# Designing a minibinder against restriction endonuclease subunit R

The target is restriction endonuclease subunit R from a Chitinophagaceae bacterium.

Target sequence: MSLVLLNQYLRGMIALQFPESKPSIRRQAGKEQVFCVARNRWVALTPEEWVRQNLLLMMHENFGYPLSLASVEKQVRVGELTRRFDILWYDRQGRPFLVMECKEPDVALTEDVLQQVLRYNIPLRAPFVFISNGKACMGFELIQDQFREIGEFPPMPLH

Starting binder: MTYEDIVAILENMLADDNITKEEIDANAKKIFDALNEMGSQAITKEYREYLVELTDKIIEVKLQ

Folding the sequences together gives this model.
């Protein structure tokens, strides 16, 4: 780990401030489930799913991201390929705007993890990619085919 | 390791006229590992900005 890489990491760190609202949990037939507000259905409760649902609530309640513009674990055509993104917000013109890649809390956001996620997201051309394990969050903005660190969530564009 | 420990490491690096790149990178790894253990809620925006300032100065002064 070089000091230059540590500096870049610090510039992209985002303090997560989850809202008081929590995802809805139920137990049905011996299985724990969490309600996905973007997919409007109950899904299996896993550590990663818990992270995903808390991030959805945070972005909606604290940053005004409309849930109707969110896609969760949906296959998307990207050129000649089909790819799956954890959380993808579209802008109001239906173009990819922000991807949130979710990891369970035990996955450290190492340089290798960050670079692999960023490479996966280049073809989508979303201007923003965020990566979180629920404890840490790293933000990136796509500028001229390269990701640069951004230390805050962007506002959802009005237009 | 605490935020104050991290600041002390960085300030000592900046003050050390004889520090090597290898020592700088070793300290950077210790700090990175500590930040991952603490989680993002342990470091406020103001604390993070000071760490950025310190690392910027070390890069400028030691790693030209």
């Amino acid at each position: 780990m070089s000091l230059v890489l540590l500096n870049q990491y610090l510039r992209g760190m985002i303090a997560l401030q989850f809202p008081e609202s929590k995802p809805s949990i139920r137990r049905q037939a011996g299985k724990e489930q969490v309600f996905c507000v973007a997919r409007n259905r109950w899904v299996a409760l896993t550590p990663e799913e818990w992270v995903r649902q808390n991030l959805l609530l945070m972005m909606h309640e604290n940053f005004g991201y409309p849930l109707s513009l969110a896609s969760v674990e949906k296959q998307v055509r990207v050129g000649e390929l089909t790819r799956r993104f954890d959380i993808l917000w579209y802008d109001r013109q239906g173009r990819p705007f922000l991807v949130m890649e979710c990891k369970e809390p035990d996955v450290a956001l190492t340089e290798d993890v960050l670079q692999q996620v960023l490479r996966y997201n280049i073809p989508l051309r979303a201007p923003f990619v965020f990566i979180s394990n629920g404890k840490a969050c790293m933000g990136f903005e796509l500028i001229q085919d390269q990701f640069r660190e951004i230390g805050e969530f962007p506002p959802m564009p009005l237009h | 390791m605490t935020y104050e420990d991290i600041v002390a490491i960085l300030e000592n690096m900046l003050a050390d006229d004889n520090i090597t790149k290898e020592e700088i990178d070793a300290n950077a790894k210790k700090i990175f590992d500590a930040l991952n253990e603490m989680g993002s809620q342990a470091i406020t925006k103001e604390y993070r900005e000071y760490l950025v300032e310190l690392t910027d100065k070390i890069i400028e002064v030691k790693l030209q």

All structures and binding effects described here are predicted by computation rather than measured experimentally.

## 1. K29Q, N36Q and L51F

Together, the binder substitutions K29Q, N36Q and L51F are predicted to improve binding over the starting design. In helix 2, Q29 trades lysine's packing against target M1 for a hydrogen bond to its backbone. N36 only grazes the target, whereas the longer Q36 hydrogen-bonds to target Y9 and the L109 backbone. In helix 3, F51 rests on target L10, as leucine does.

No single substitution can take the credit. This mutant becomes the template, the best design so far, on which the next mutant is built.

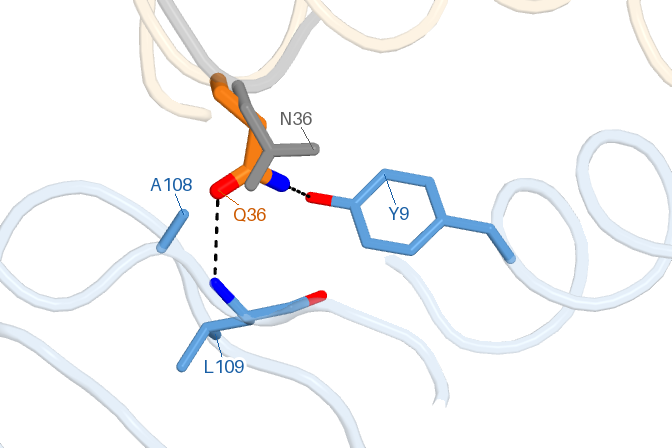
N36Q near target Y9, A108 and L109, with the old side chain gray, the new one orange and target residues blue. In every panel, a dashed line is a polar contact in that particular model; only those that persist from model to model count as bonds in the text.

## 2. V52E

V52E, in helix 3, is expected to reduce affinity. Both side chains lie against target L10 and R11, and glutamate adds a salt bridge to R11, but binder R48 loses its hydrogen bond to the R11 backbone. Placing a charge beside the nonpolar L10 may cost more than the salt bridge returns. The template keeps V52.

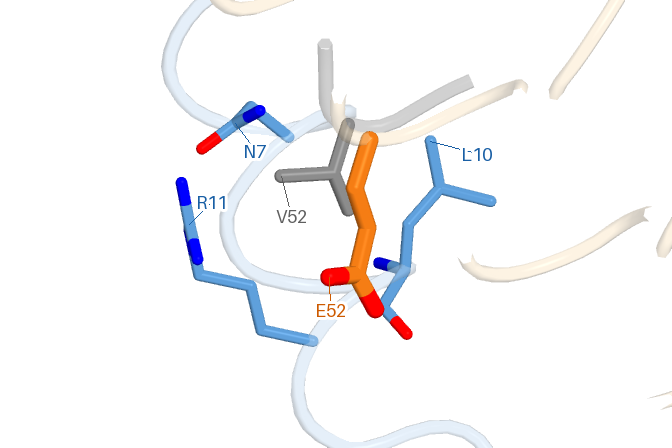
V52E with target N7, L10 and R11.

## 3. Q29D, F32N and S40I

Combining Q29D, F32N and S40I is predicted to impair binding severely. D29 hydrogen-bonds to target S2 instead of M1, and the small, polar N32 gives up phenylalanine's packing against target M1 and Y9. In the loop between helices 2 and 3, S40 bonds to the target backbone at I14, L16 and K135, whereas I40 merely brushes target Y9. Any of these losses could matter, and all three substitutions are dropped.

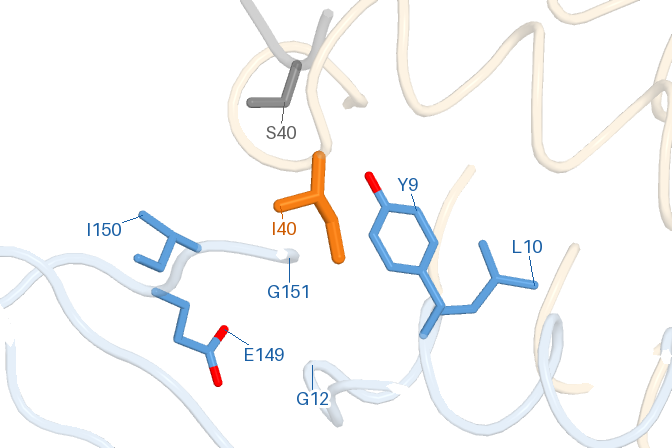
S40I, with the old binder laid onto the new pose, near target Y9, L10, G12 and E149 to G151.

## 4. Q41S and I43L

The loop substitutions Q41S and I43L are predicted to boost binding. Position 41 stays at the fringe of target L16, Q17 and K135, and L43 meets target M13 and A15 just as isoleucine does. Binder R48 gains contact with target G151. The loop may fit better, though these similar contacts do not reveal which substitution helps. Both enter the template.

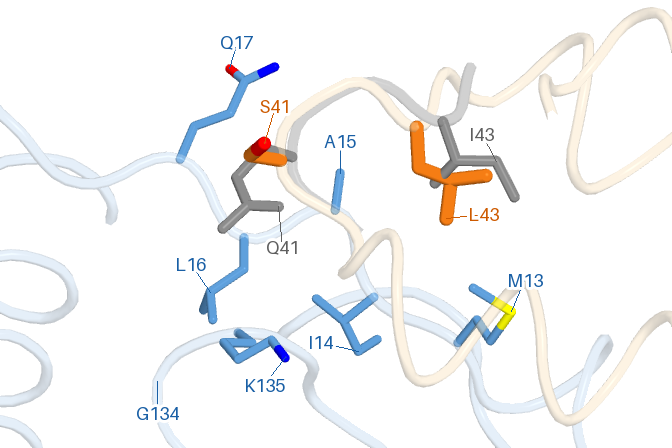
Q41S and I43L with target M13 to Q17, G134 and K135.

## 5. F32Y

F32Y, in helix 2, is expected to reduce affinity sharply. Either ring sits against target M1 and Y9, so the contacts do not explain the loss. One possibility is that the added hydroxyl is crowded or poorly solvated here. F32 stays.

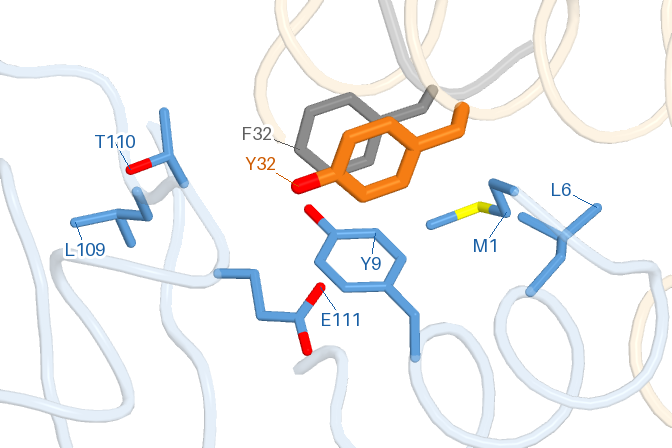
F32Y among target M1, L6, Y9 and L109 to E111.

## 6. F51L

The reversion F51L is predicted to diminish binding. Leucine still touches target L10, but other contacts disappear: binder S40 loses its backbone pairing with target L16, L43 leaves target A15, and R48 moves its hydrogen bond from the backbone of target R11 to that of L10. The larger ring may hold the binder in a position that suits the loop. The template retains F51.

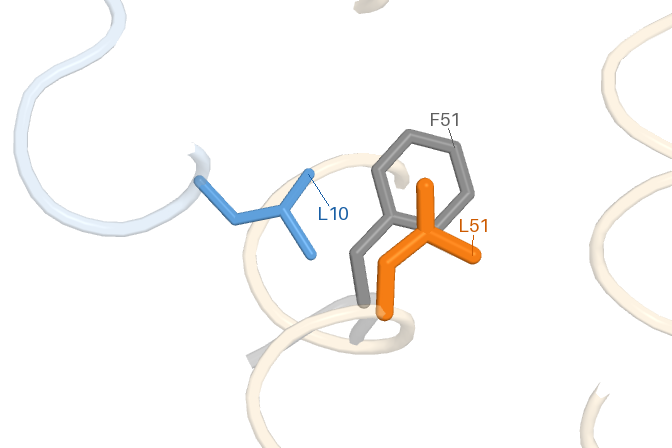
F51L beside target L10.

## 7. S41N and R48Q

The mutant carrying S41N and R48Q is predicted to impair binding greatly. N41, like serine, makes only glancing contact. In helix 3, R48 lies against target M13 and G151 and bonds to the R11 backbone, while the shorter, neutral Q48 offers only a bond to the target L10 backbone. Losing arginine's reach is a plausible cause, although it is not tested alone. Neither substitution is kept.

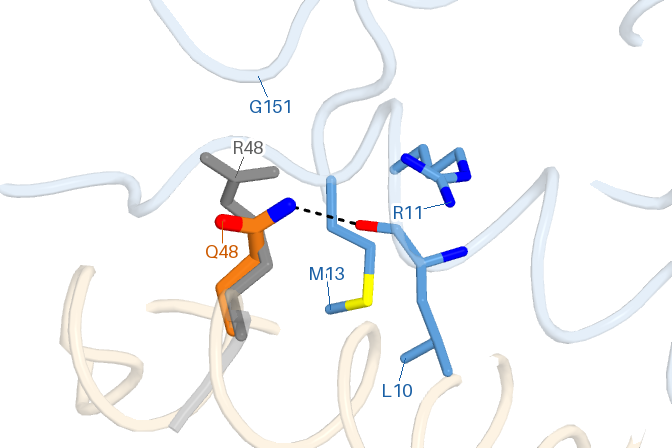
R48Q with target L10, R11, M13 and G151.

## 8. S41P and F51L

Pairing S41P with F51L is expected to reduce affinity drastically. L51 still meets target L10, and P41 only skims target L16. As with F51L alone, the binder loop loses its backbone pairing with L16 and its packing against target A15. The penalty is larger now, suggesting that proline adds harm, perhaps by restricting the loop and removing a backbone NH. The template is unchanged.

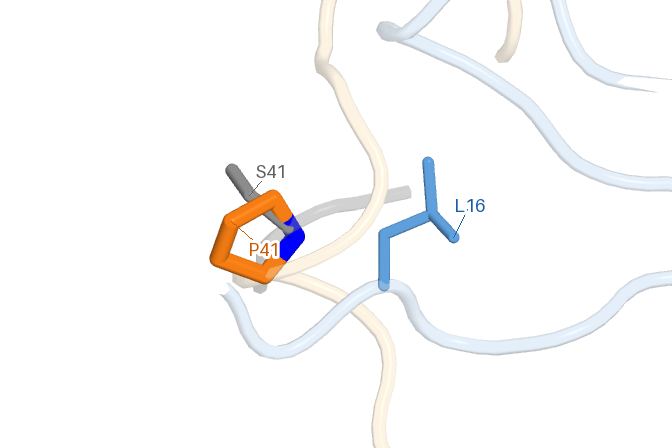
S41P beside target L16.

## 9. Y50K

Y50K, in helix 3, is expected to enhance affinity. Neither residue has a lasting contact with the target, so the effect is presumably indirect. Binder Q36 gains packing against target A108 and a hydrogen bond from its own backbone to target K135, while binder R48 loses its bond to the target R11 backbone. K50 joins the template.

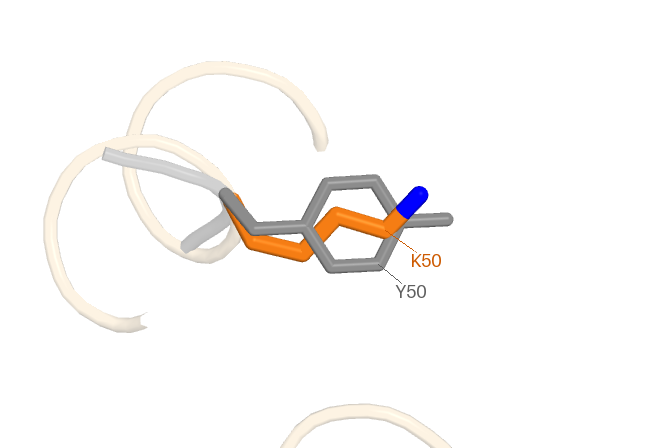
Y50K, with no target residue close enough to be drawn.

## 10. F32Y, V52I and T55S

Together, F32Y, V52I and T55S are predicted to diminish binding greatly. Y32 exchanges contact with target T110 for L6 and bonds to the L109 backbone. I52 keeps valine's partners, target L10 and R11, while S55 keeps the hydrogen bond to target N7 but no longer packs against it. Binder Q36 loses its newly gained contacts.

Mutant 5 makes tyrosine the leading suspect despite its extra hydrogen bond. None of the three is carried forward.

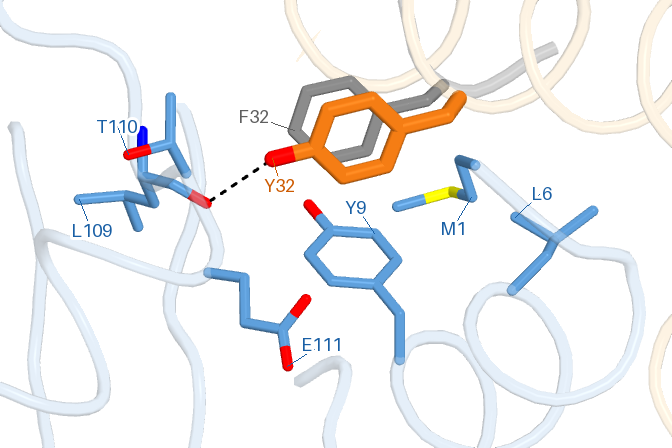
F32Y in the triple mutant, with target M1, L6, Y9 and L109 to E111.

## 11. L43M

In the loop, L43M is predicted to impair binding strongly. Leucine covers target M13 and A15, whereas methionine holds only M13, and binder Q36 loses its contacts with target A108 and K135. Since isoleucine also reaches both M13 and A15, a branched side chain may fill this site better than a flexible, unbranched one. L43 remains.

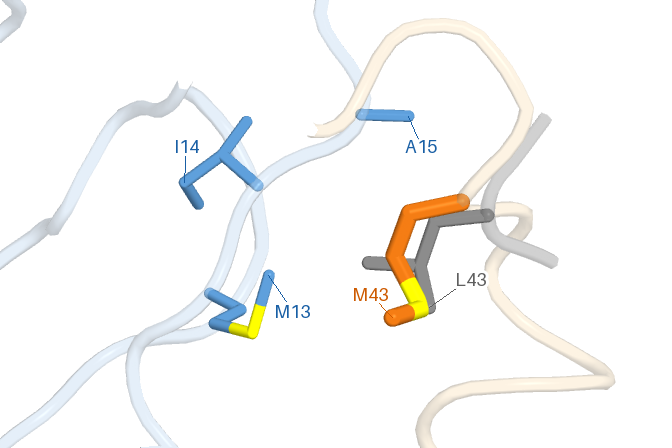
L43M with target M13, I14 and A15.

## 12. F32Y with K50 present

On the template containing K50, F32Y is again expected to reduce affinity sharply. Tyrosine keeps target M1 and Y9 but loses T110, and binder Q36 lets go of target A108, L109 and K135. The hydroxyl may disturb this glutamine, one helical turn away. The template keeps phenylalanine.

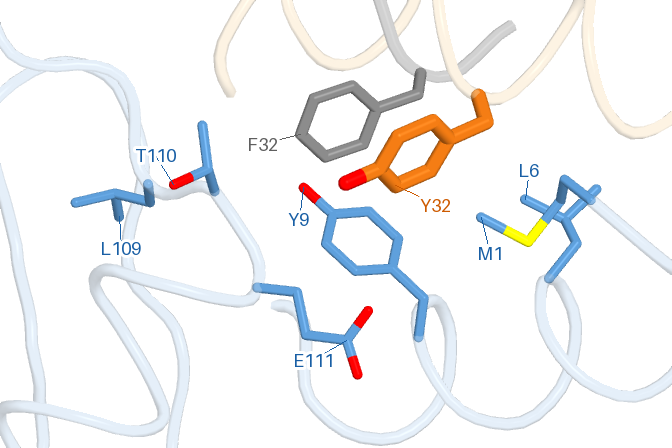
F32Y surrounded by target M1, L6, Y9 and L109 to E111.

## 13. K21E, A42G and T55S

The combination of K21E, A42G and T55S is predicted to diminish binding. Positions 21, in helix 2, and 42, in the loop, make no persistent target contact before or after. S55 preserves the hydrogen bond to target N7 but loses threonine's packing against L3 and N7. Binder Q36, S40 and S41 lose backbone hydrogen bonds to target K135, L16 and Q17, respectively. The mutant is set aside.

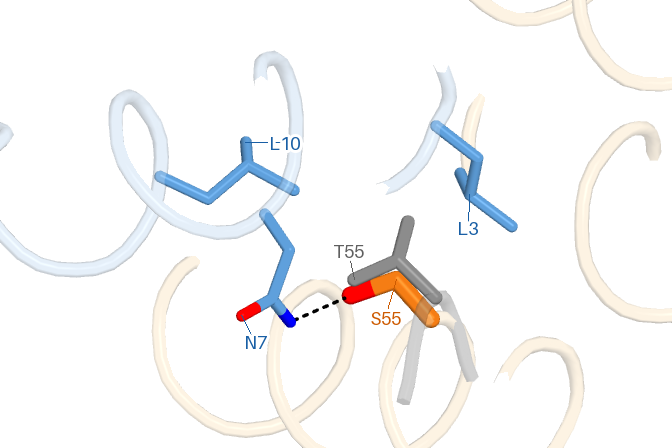
T55S in the triple mutant, with target L3, N7 and L10.

## 14. T55S

Alone, T55S is predicted to leave binding about the same. The hydrogen bond to target N7 survives, and the packing supplied by threonine's methyl group appears dispensable. The previous mutant's loss therefore probably involves K21E, A42G or both; glycine might, for example, loosen the loop. The template stays with T55.

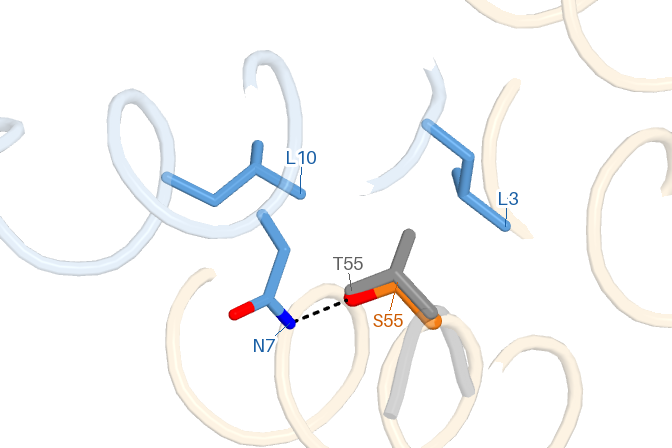
T55S with target L3, N7 and L10.

## 15. F32Y and D33N

F32Y with D33N, both in helix 2, is predicted to impair binding severely. Neither residue at position 33 engages the target steadily. Y32 again loses target T110, and binder Q36 loses target A108 and K135. This resembles F32Y alone, so removing the adjacent charge offers no apparent rescue. Both substitutions are discarded.

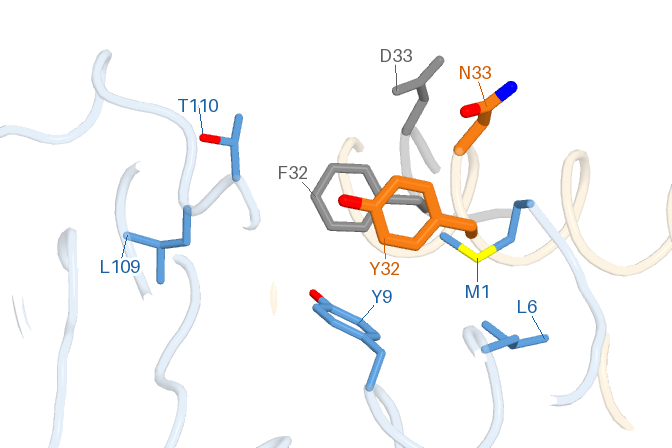
F32Y and D33N with target M1, L6, Y9, L109 and T110.

## 16. L35A

L35A, in helix 2, is expected to reduce affinity greatly. Leucine presses against target M13, while alanine scarcely reaches M13 or Y9. New contacts elsewhere, such as binder F32 with target L6, come with losses at binder Q36 and S40. Shortening the side chain probably leaves a gap in the nonpolar interface. L35 is retained.

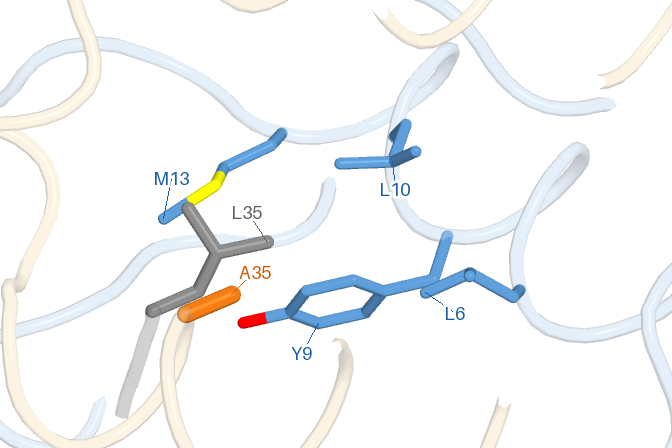
L35A with target L6, Y9, L10 and M13.

## What this target wants from a binder

The best design overall is mutant 9, which carries K29Q, N36Q, Q41S, I43L, Y50K and L51F. Together these are predicted to improve binding greatly over the start.

Final binder: MTYEDIVAILENMLADDNITKEEIDANAQKIFDALQEMGSSALTKEYREKFVELTDKIIEVKLQ

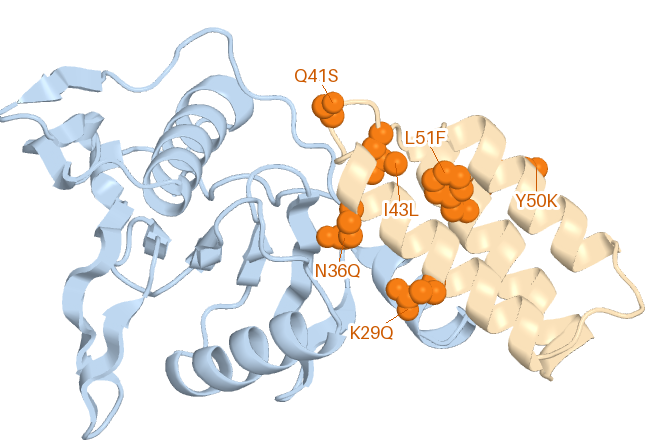
The whole final complex, with the target pale blue, the binder pale orange and side chains that differ from the start as orange spheres.

The predictions favor a nonpolar face against the target's N-terminal helix and the loop after it. Binder I24, A28, I31, I58, I59 and L63 cover target L3, V4 and L6, though no mutant tests them. Single substitutions support phenylalanine at binder positions 32 and 51, leucine at 35 and 43, and valine over glutamate at 52.

Polar contacts surround this face. In the best model, binder Q29 bonds to the target M1 backbone, Q36 reaches target Y9 and L109, and S40 bonds to the target backbone at I14, L16 and K135. The long binder R48 spans target M13 and G151. Evidence for these four comes only from combined substitutions. Threonine or serine at binder position 55 can hydrogen-bond to target N7, and the untested binder D56 engages both N7 and R11. Away from the interface, lysine is favored over tyrosine at binder position 50.

In the binder, the predictions argue against tyrosine at 32, alanine at 35, methionine at 43, leucine at 51, glutamate at 52 and probably proline at 41. They favor preserving close nonpolar packing and the loop's backbone hydrogen bonds over adding a polar contact at their expense.